# Side chain swaps in a nanobody against a GIY-YIG protein

The target is a GIY-YIG domain-containing protein from Pseudomonadota.

Target sequence: MGIERIYFVYLLASRPFGTLYVGVTNDLIARSYDHRTGAIPGFTKKYGVHRLVWFEQHSSIETAMLREKRIKRWRREWKFNLIENTNRHWEDYYPRLLEAGWFAVRDSVGR

Starting nanobody, numbered sequentially rather than by an antibody scheme: QVQLQESGGGLVQAGDSLRLSCAASGRLFSILVIGWFRQAPGKEREFVAASGDSTDYADSVKGRFTISRNNAKNTVYLQMNSLKPEDTAVYYCVATFGGPENFRDYDTIIKYWGQGTQVTVSS

Co-folded model of the target and the binder:
């Protein structure tokens, strides 16, 4: 049995209805941690875009990347609707994922 | 990381009602889209209903089935009224992250499946 890979398309927000960032990763916890601590230079650090407000899972990097590209081109209102369909109050999911037992893969294997 | 347990299946007669329940594990219930697929003998799995910000139904069950959720109990319900022999199937609770618009898309996003519960409707 082979190891199944999971890829995440995710949205970060600075605040409800604030600045948004769309990304793809294979390690959602590690990537979220890096954004939150400012370890990633660029847009999200500059504008304080750290709250993990939405994500979905894909088994193929190709479908994840296509989805990311599509969402990036959406109007802001459509991205707001995407978030609010499951996260009406713009809750930061990161602490909940940790409490649910999600962990950074890189940290568990010393990467 | 997502565990789903269906219950409430059984043998009923045409015209009867039945309510299925799906208990979802853990702290992530409120961020999941949860719904139902079914598989009749010799057929492919088909979408039945999804619960998100709004509800969605397959045409074959519209007006007869109602999906609802109770966040306090981490449970989704499928109320099935006016059952027909054609509704005979294994019913699967299904969950995904991200939102209802891709719930039907089997190839694009990862879905978590329960073990299934048998519904048999005799004439």
């Amino acid at each position: 049995m082979g190891i199944e890979r999971i890829y995440f398309v995710y949205l970060l927000a600075s605040r409800p209805f604030g600045t948004l960032y769309v990304g793809v990763t294979n390690d959602l916890i590690a990537r979220s941690y890096d954004h939150r601590t400012g370890a990633i230079p660029g847009f999200t650090k500059k504008y304080g875009v750290h709250r993990l407000v939405w994500f979905e899972q894909h088994s193929s990097i190709e479908t994840a990347m296509l989805r990311e590209k599509r969402i990036k081109r959406w109007r802001r209102e459509w991205k707001f609707n995407l978030i609010e369909n499951t996260n009406r109050h713009w809750e930061d999911y990161y602490p909940r994922l940790l409490e649910a037992g999600w962990f950074a893969v890189r940290d568990s294997v010393g990467r | 990381q997502v565990q789903l347990q269906e219950s409430g299946g059984g043998l009923v007669q045409a015209g009867d009602s039945l309510r299925l329940s799906c208990a979802a594990s853990g702290r992530l219930f409120s961020i999941l889209v949860i719904g139902w697929f079914r598989q009749a003998p010799g057929k492919e799995r088909e979408f039945v209903a999804a619960s998100g910000d709004s509800t969605d139904y397959a045409d074959s069950v519209k007006g007869r089935f109602t999906i609802s959720r109770n966040n306090a109990k981490n449970t989704v319900y499928l109320q099935m009224n006016s059952l027909k022999p054609e509704d005979t199937a294994v019913y699967y609770c299904v969950a995904t992250f991200g939102g209802p618009e891709n719930f039907r898309d089997y190839d694009t996003i990862i879905k978590y499946w329960g073990q299934g519960t048998q519904v048999t409707v005799s004439s």

Every structure and binding outcome here is a computed prediction, not a laboratory measurement.

1. Q: True or false: the I109V variant binds less tightly than the starting nanobody. A: False; it is predicted to bind more tightly. In CDR3, isoleucine only grazes the target's strand residues E56, Q57 and H58, whereas valine rests against H58. The shorter side chain may let the loop sit closer. I109V joins the parent sequence, the best design so far.

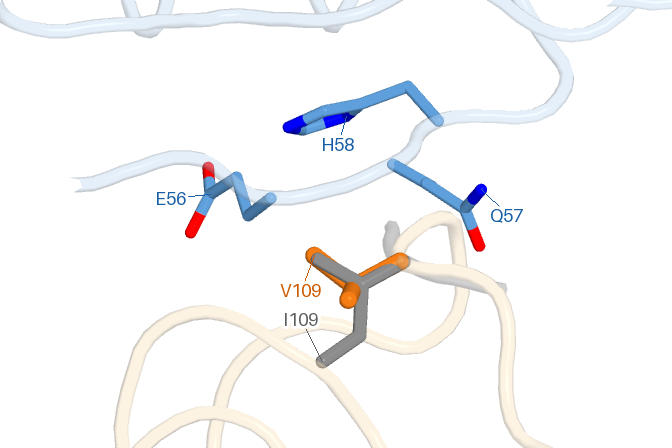
I109V beside target E56, Q57 and H58, with the old side chain gray, the new one orange and target residues blue. These views use one predicted model apiece and draw its polar contacts as dashes; a bond that most other predictions lack is treated as absent in the text.

2. Q: Where does the F97Y variant land relative to the parent sequence? A: Far below it in predicted binding. This CDR3 phenylalanine lies against target F55, Q57 and W102, a largely aromatic patch. With tyrosine, no reliable pose emerges, so contacts cannot tell us why one added hydroxyl costs so much here.

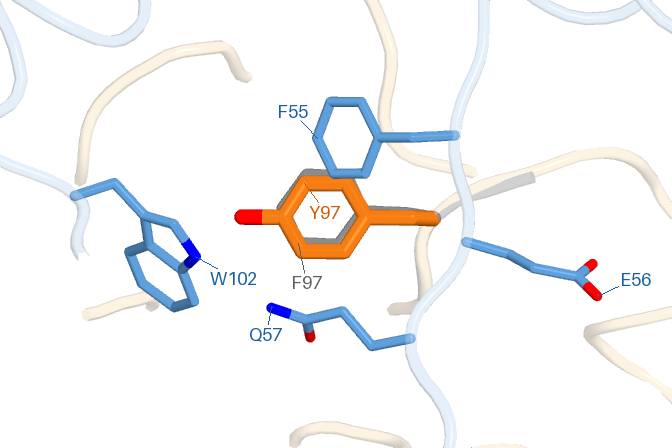
F97Y laid onto the earlier pose, near target F55, Q57 and W102.

3. Q: Is E101D an improvement? A: No, it is predicted to be on par. The CDR3 glutamate forms a salt bridge with target R67, while the shorter aspartate makes no lasting contact. The bridge apparently contributes little, and the parent sequence stands.

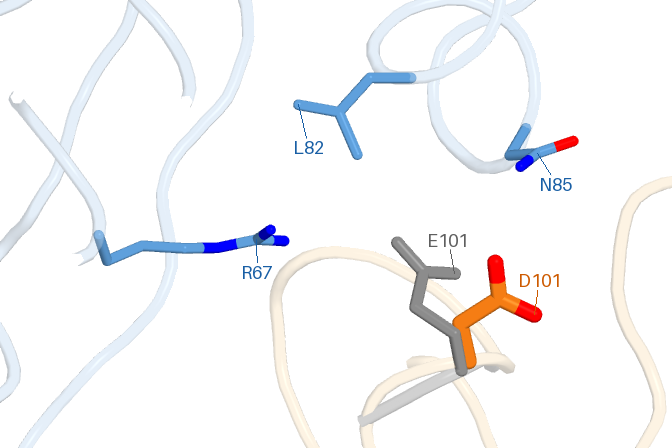
E101D with target R67, L82 and N85.

4. Q: What's the likely effect of I110S? A: A large predicted loss in binding. This CDR3 isoleucine nestles against target I6, Q57, H58 and S59, and pairs backbones with Q57. The serine variant has no trustworthy pose, probably because a small polar side chain cannot replace that hydrophobic bulk.

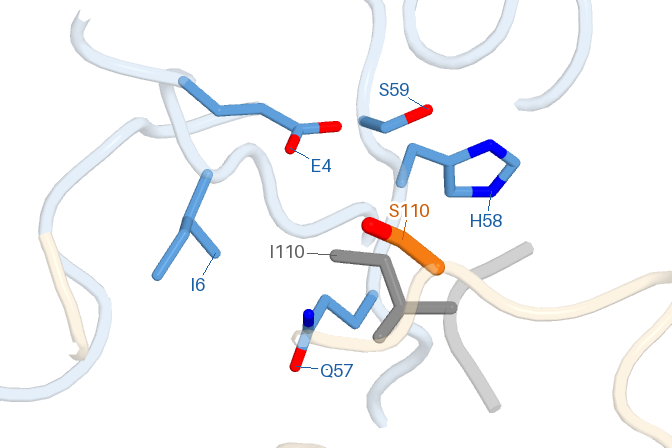
I110S among target I6, Q57, H58 and S59.

5. Q: Would skipping S30G mean missing a better binder? A: No, predicted binding is about the same. The CDR1 serine hydrogen-bonds to R96 on a target helix; glycine merely brushes R96 and T86. That bond seems dispensable, though serine stays.

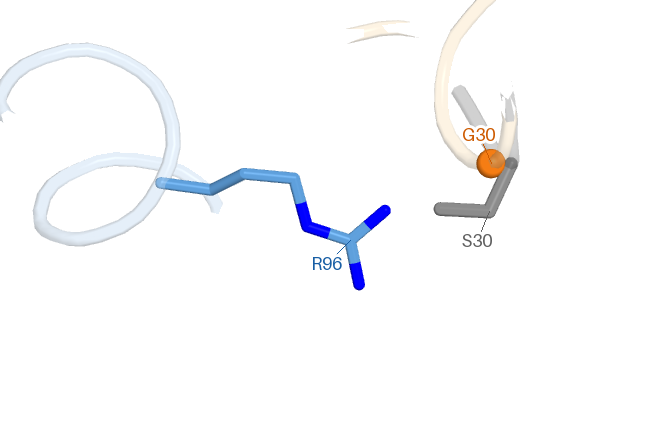
S30G next to target R96.

6. Q: True or false: combining R27K, G52S, G98K and Y112L weakens binding. A: True; predicted binding falls sharply, and the pose shifts. In CDR1, residue 27 moves from target E99 and A100 to R96, while in CDR2, residue 52 loses its faint touch on target N85. In CDR3, K98 trades glycine's backbone bonds to target W54 and F55 for one to Q57, and L112 leans on target W102 instead of hydrogen-bonding to Q57. The binder's L28 also leaves target A100 and W102. No single swap can be blamed, and none is kept.

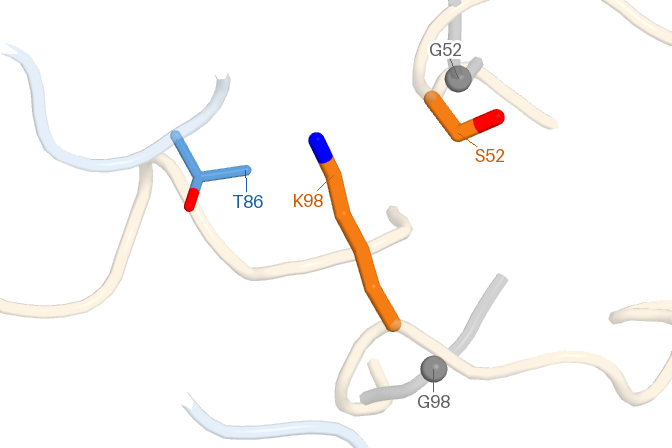
G98K and G52S near target T86, with the old binder laid onto the new pose.

7. Q: Where does a variant with D53R, P100L, E101D and N102V land? A: Above the parent sequence, by prediction. In CDR2, R53 gives up aspartate's salt bridge to target R88 and packs against it despite their like charges, while adding backbone hydrogen bonds with target N85. In CDR3, L100 touches N85 as proline did, and D101 this time keeps the salt bridge to target R67. V102 packs on R67, replacing asparagine's hydrogen bond to target E56. Elsewhere, the binder's R27 and L28 gain contact with target R96. All four swaps carry forward, with no way to divide the credit.

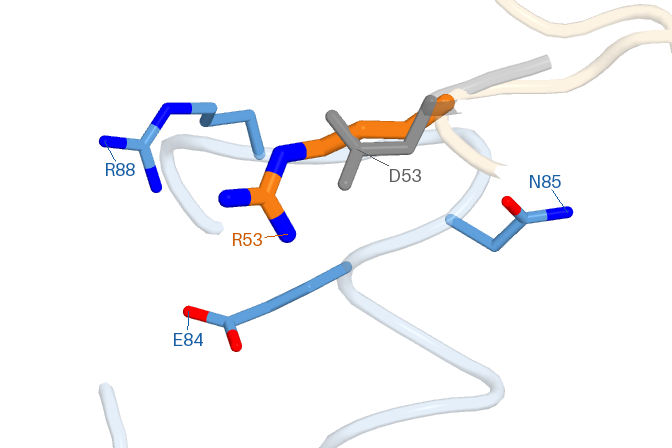
D53R beside target E84, N85 and R88.

8. Q: Is F97Y an improvement on this new parent sequence? A: No, it is modelled as on par. Tyrosine keeps phenylalanine's packing on target F55, Q57 and W102 and adds a backbone bond with Q57. Given variant 2, tolerance for the hydroxyl seems to depend on the surrounding sequence. Phenylalanine stays.

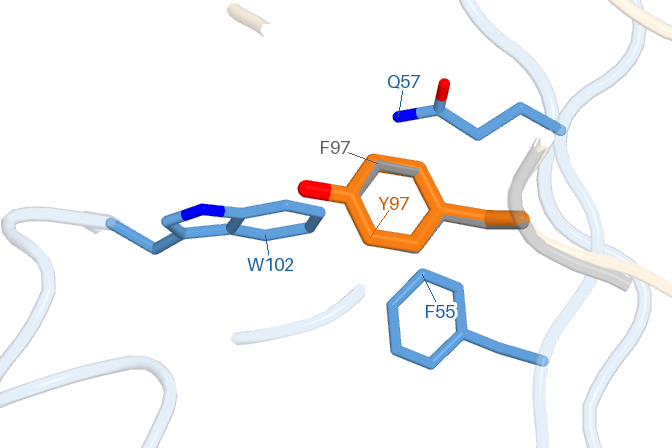
F97Y against target F55, Q57 and W102.

9. Q: What's the likely effect of G98V? A: A steep drop in predicted binding. This CDR3 glycine pairs backbones with F55 on the target's strand, and valine leaves no dependable pose. Such a close approach may leave no room for a side chain, or need backbone angles that favor glycine.

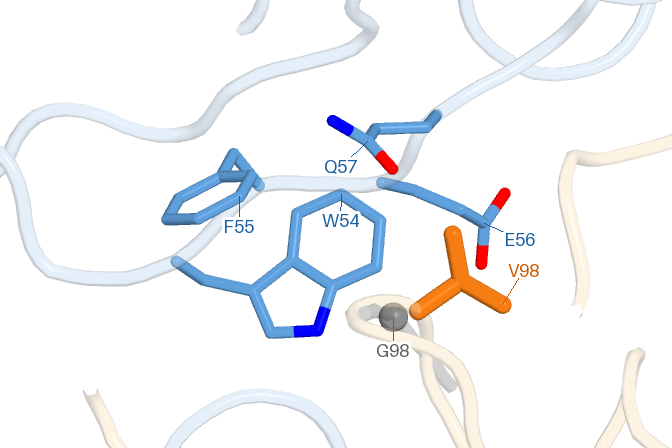
G98V laid onto the earlier pose, along target W54, F55, E56 and Q57.

10. Q: Would passing over T96I mean missing a better binder? A: Yes, it is predicted to bind better. Neither side chain at this CDR3 position steadily touches the target, but the neighboring F97 gains a backbone bond with target Q57. Isoleucine may help indirectly by steadying the loop, although that bond brought no gain in variant 8. T96I enters the parent sequence.

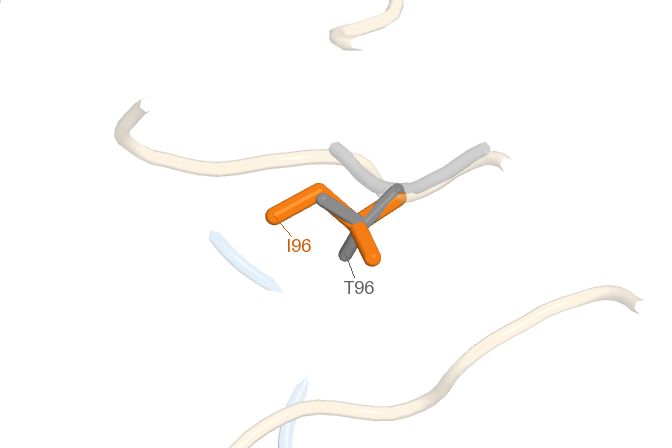
T96I, with no target residue close enough to draw.

11. Q: True or false: the I110L variant binds less tightly than the parent sequence. A: False; predicted binding is roughly equal. Leucine retains the packing on target I6, Q57 and H58 and the backbone bond with Q57. It loses target S59, and the binder's L100 and V109 lose packing too. Read alongside I110S, this suggests that hydrophobic bulk matters more than exact shape. Isoleucine stays.

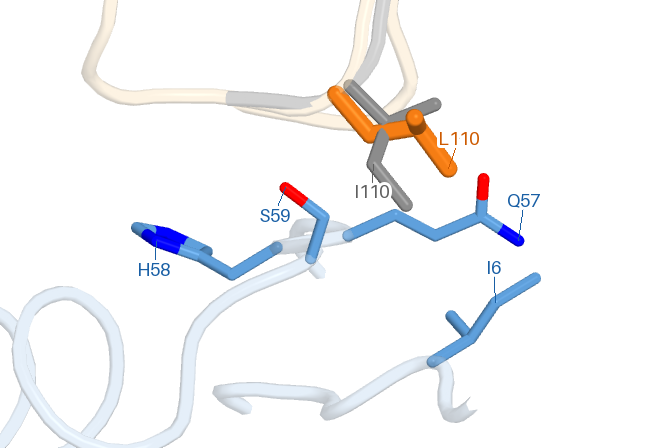
I110L among target I6, Q57, H58 and S59.

12. Q: Where does the L28G variant land? A: Below the parent sequence in predicted binding. The CDR1 leucine covers target R96, L97, A100 and W102, a mostly nonpolar patch, while glycine only skims W102. The binder's R27 and I31 pick up contacts with W102, but these apparently cannot make up for the missing leucine.

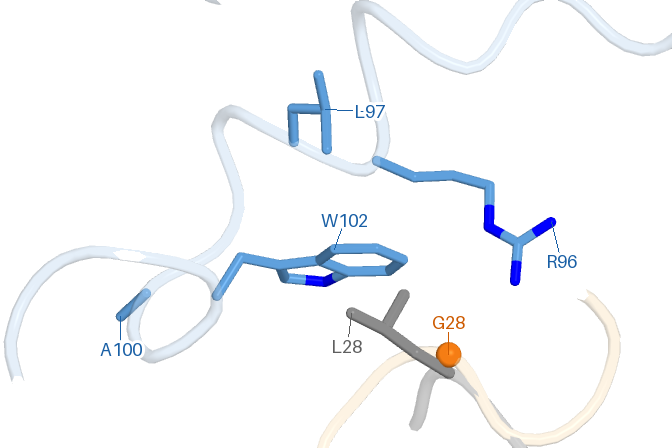
L28G facing target R96, L97, A100 and W102.

13. Q: Is G98V an improvement with T96I in place? A: No, it is a big predicted step backward. Glycine's backbone pairing with target F55 again gives way to an unreliable pose. The nearby isoleucine does not appear to make this position more forgiving.

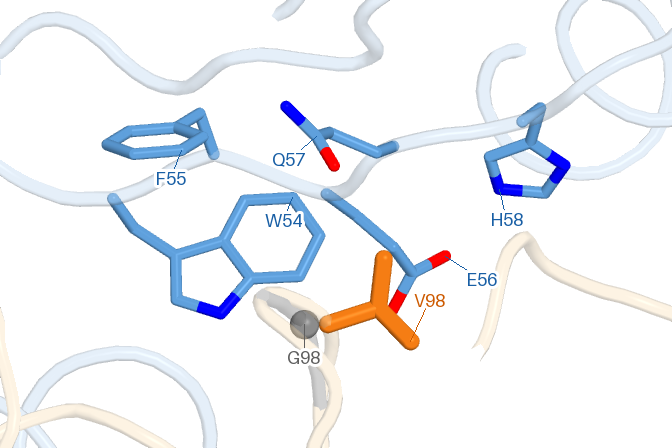
G98V laid onto the earlier pose, beside target W54 through H58.

14. Q: What's the likely effect of I31Y? A: No real change in predicted binding. In CDR1, isoleucine contacts target F55 and Y93; the larger tyrosine contacts Y93, R96 and L97. Meanwhile the binder's R27, L28 and S30 lose contacts with R96, so gains and losses plausibly cancel. The swap is not kept.

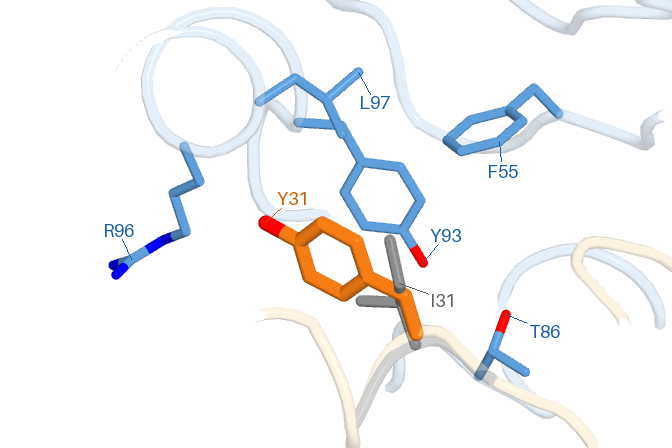
I31Y with target F55, Y93, R96 and L97.

15. Q: Would leaving out G98D mean missing a better binder? A: No, predicted binding declines steeply. Glycine bonds to the backbone of target F55, but the aspartate variant finds no convincing pose. Charge near target E56 might hurt, yet neutral valine also fares badly, which points to the loss of glycine itself.

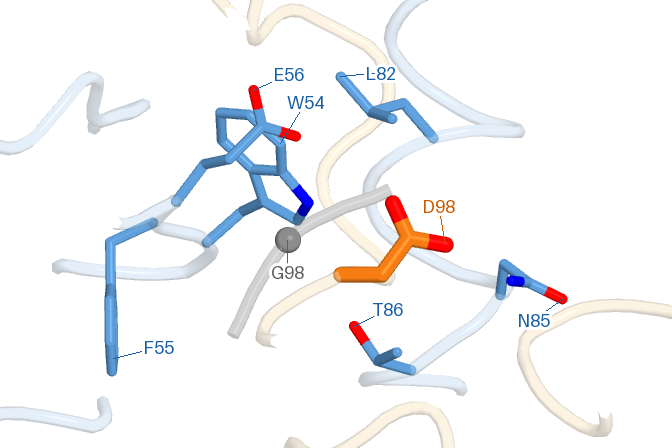
G98D laid onto the earlier pose, near target W54, F55, E56 and N85.

16. Q: True or false: the S54L variant binds less tightly than the parent sequence. A: False; computed binding is about equal. This CDR2 position hydrogen-bonds to target N85 through its backbone, which leucine does as readily as serine. The binder's L100 loses its packing on N85 at no evident cost. Serine stays.

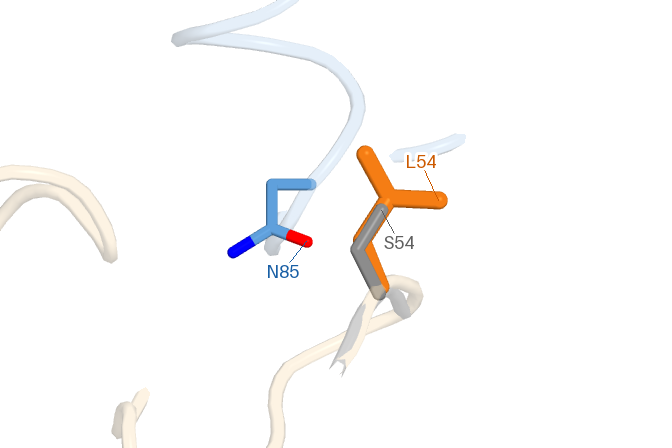
S54L beside target N85.

The best design overall is variant 10, carrying D53R, T96I, P100L, E101D, N102V and I109V. It is predicted to bind far better than the start, with a confidently modelled interface.

Final sequence: QVQLQESGGGLVQAGDSLRLSCAASGRLFSILVIGWFRQAPGKEREFVAASGRSTDYADSVKGRFTISRNNAKNTVYLQMNSLKPEDTAVYYCVAIFGGLDVFRDYDTVIKYWGQGTQVTVSS

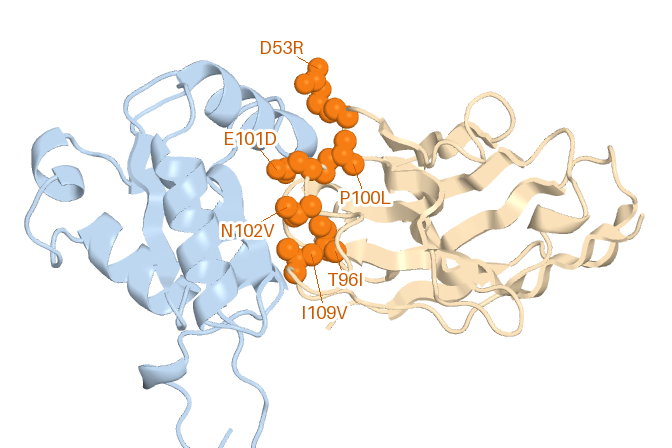
The final complex, with the target pale blue, the binder pale orange and side chains that differ from the start as orange spheres.

For this target, the predictions favor a CDR3 that pairs its backbone with the strand around target F55 and Q57. On the binder, that means glycine at 98, isoleucine or leucine at 110, and an aromatic ring at 97, where phenylalanine is safer than tyrosine. They also favor valine at 109, isoleucine at 96, and a CDR1 leucine at 28 to cover target L97, A100 and W102. The binder's R53, L100, D101 and V102, which meet target N85, R88 and R67, are supported only as a group. Binder positions 30, 31 and 54 look more permissive.

The predictions argue against adding a side chain at binder position 98, stripping the one at 28, or putting a small polar residue at 110. Close backbone pairing and hydrophobic packing appear to matter more here than the individual salt bridges and side chain hydrogen bonds that were tested.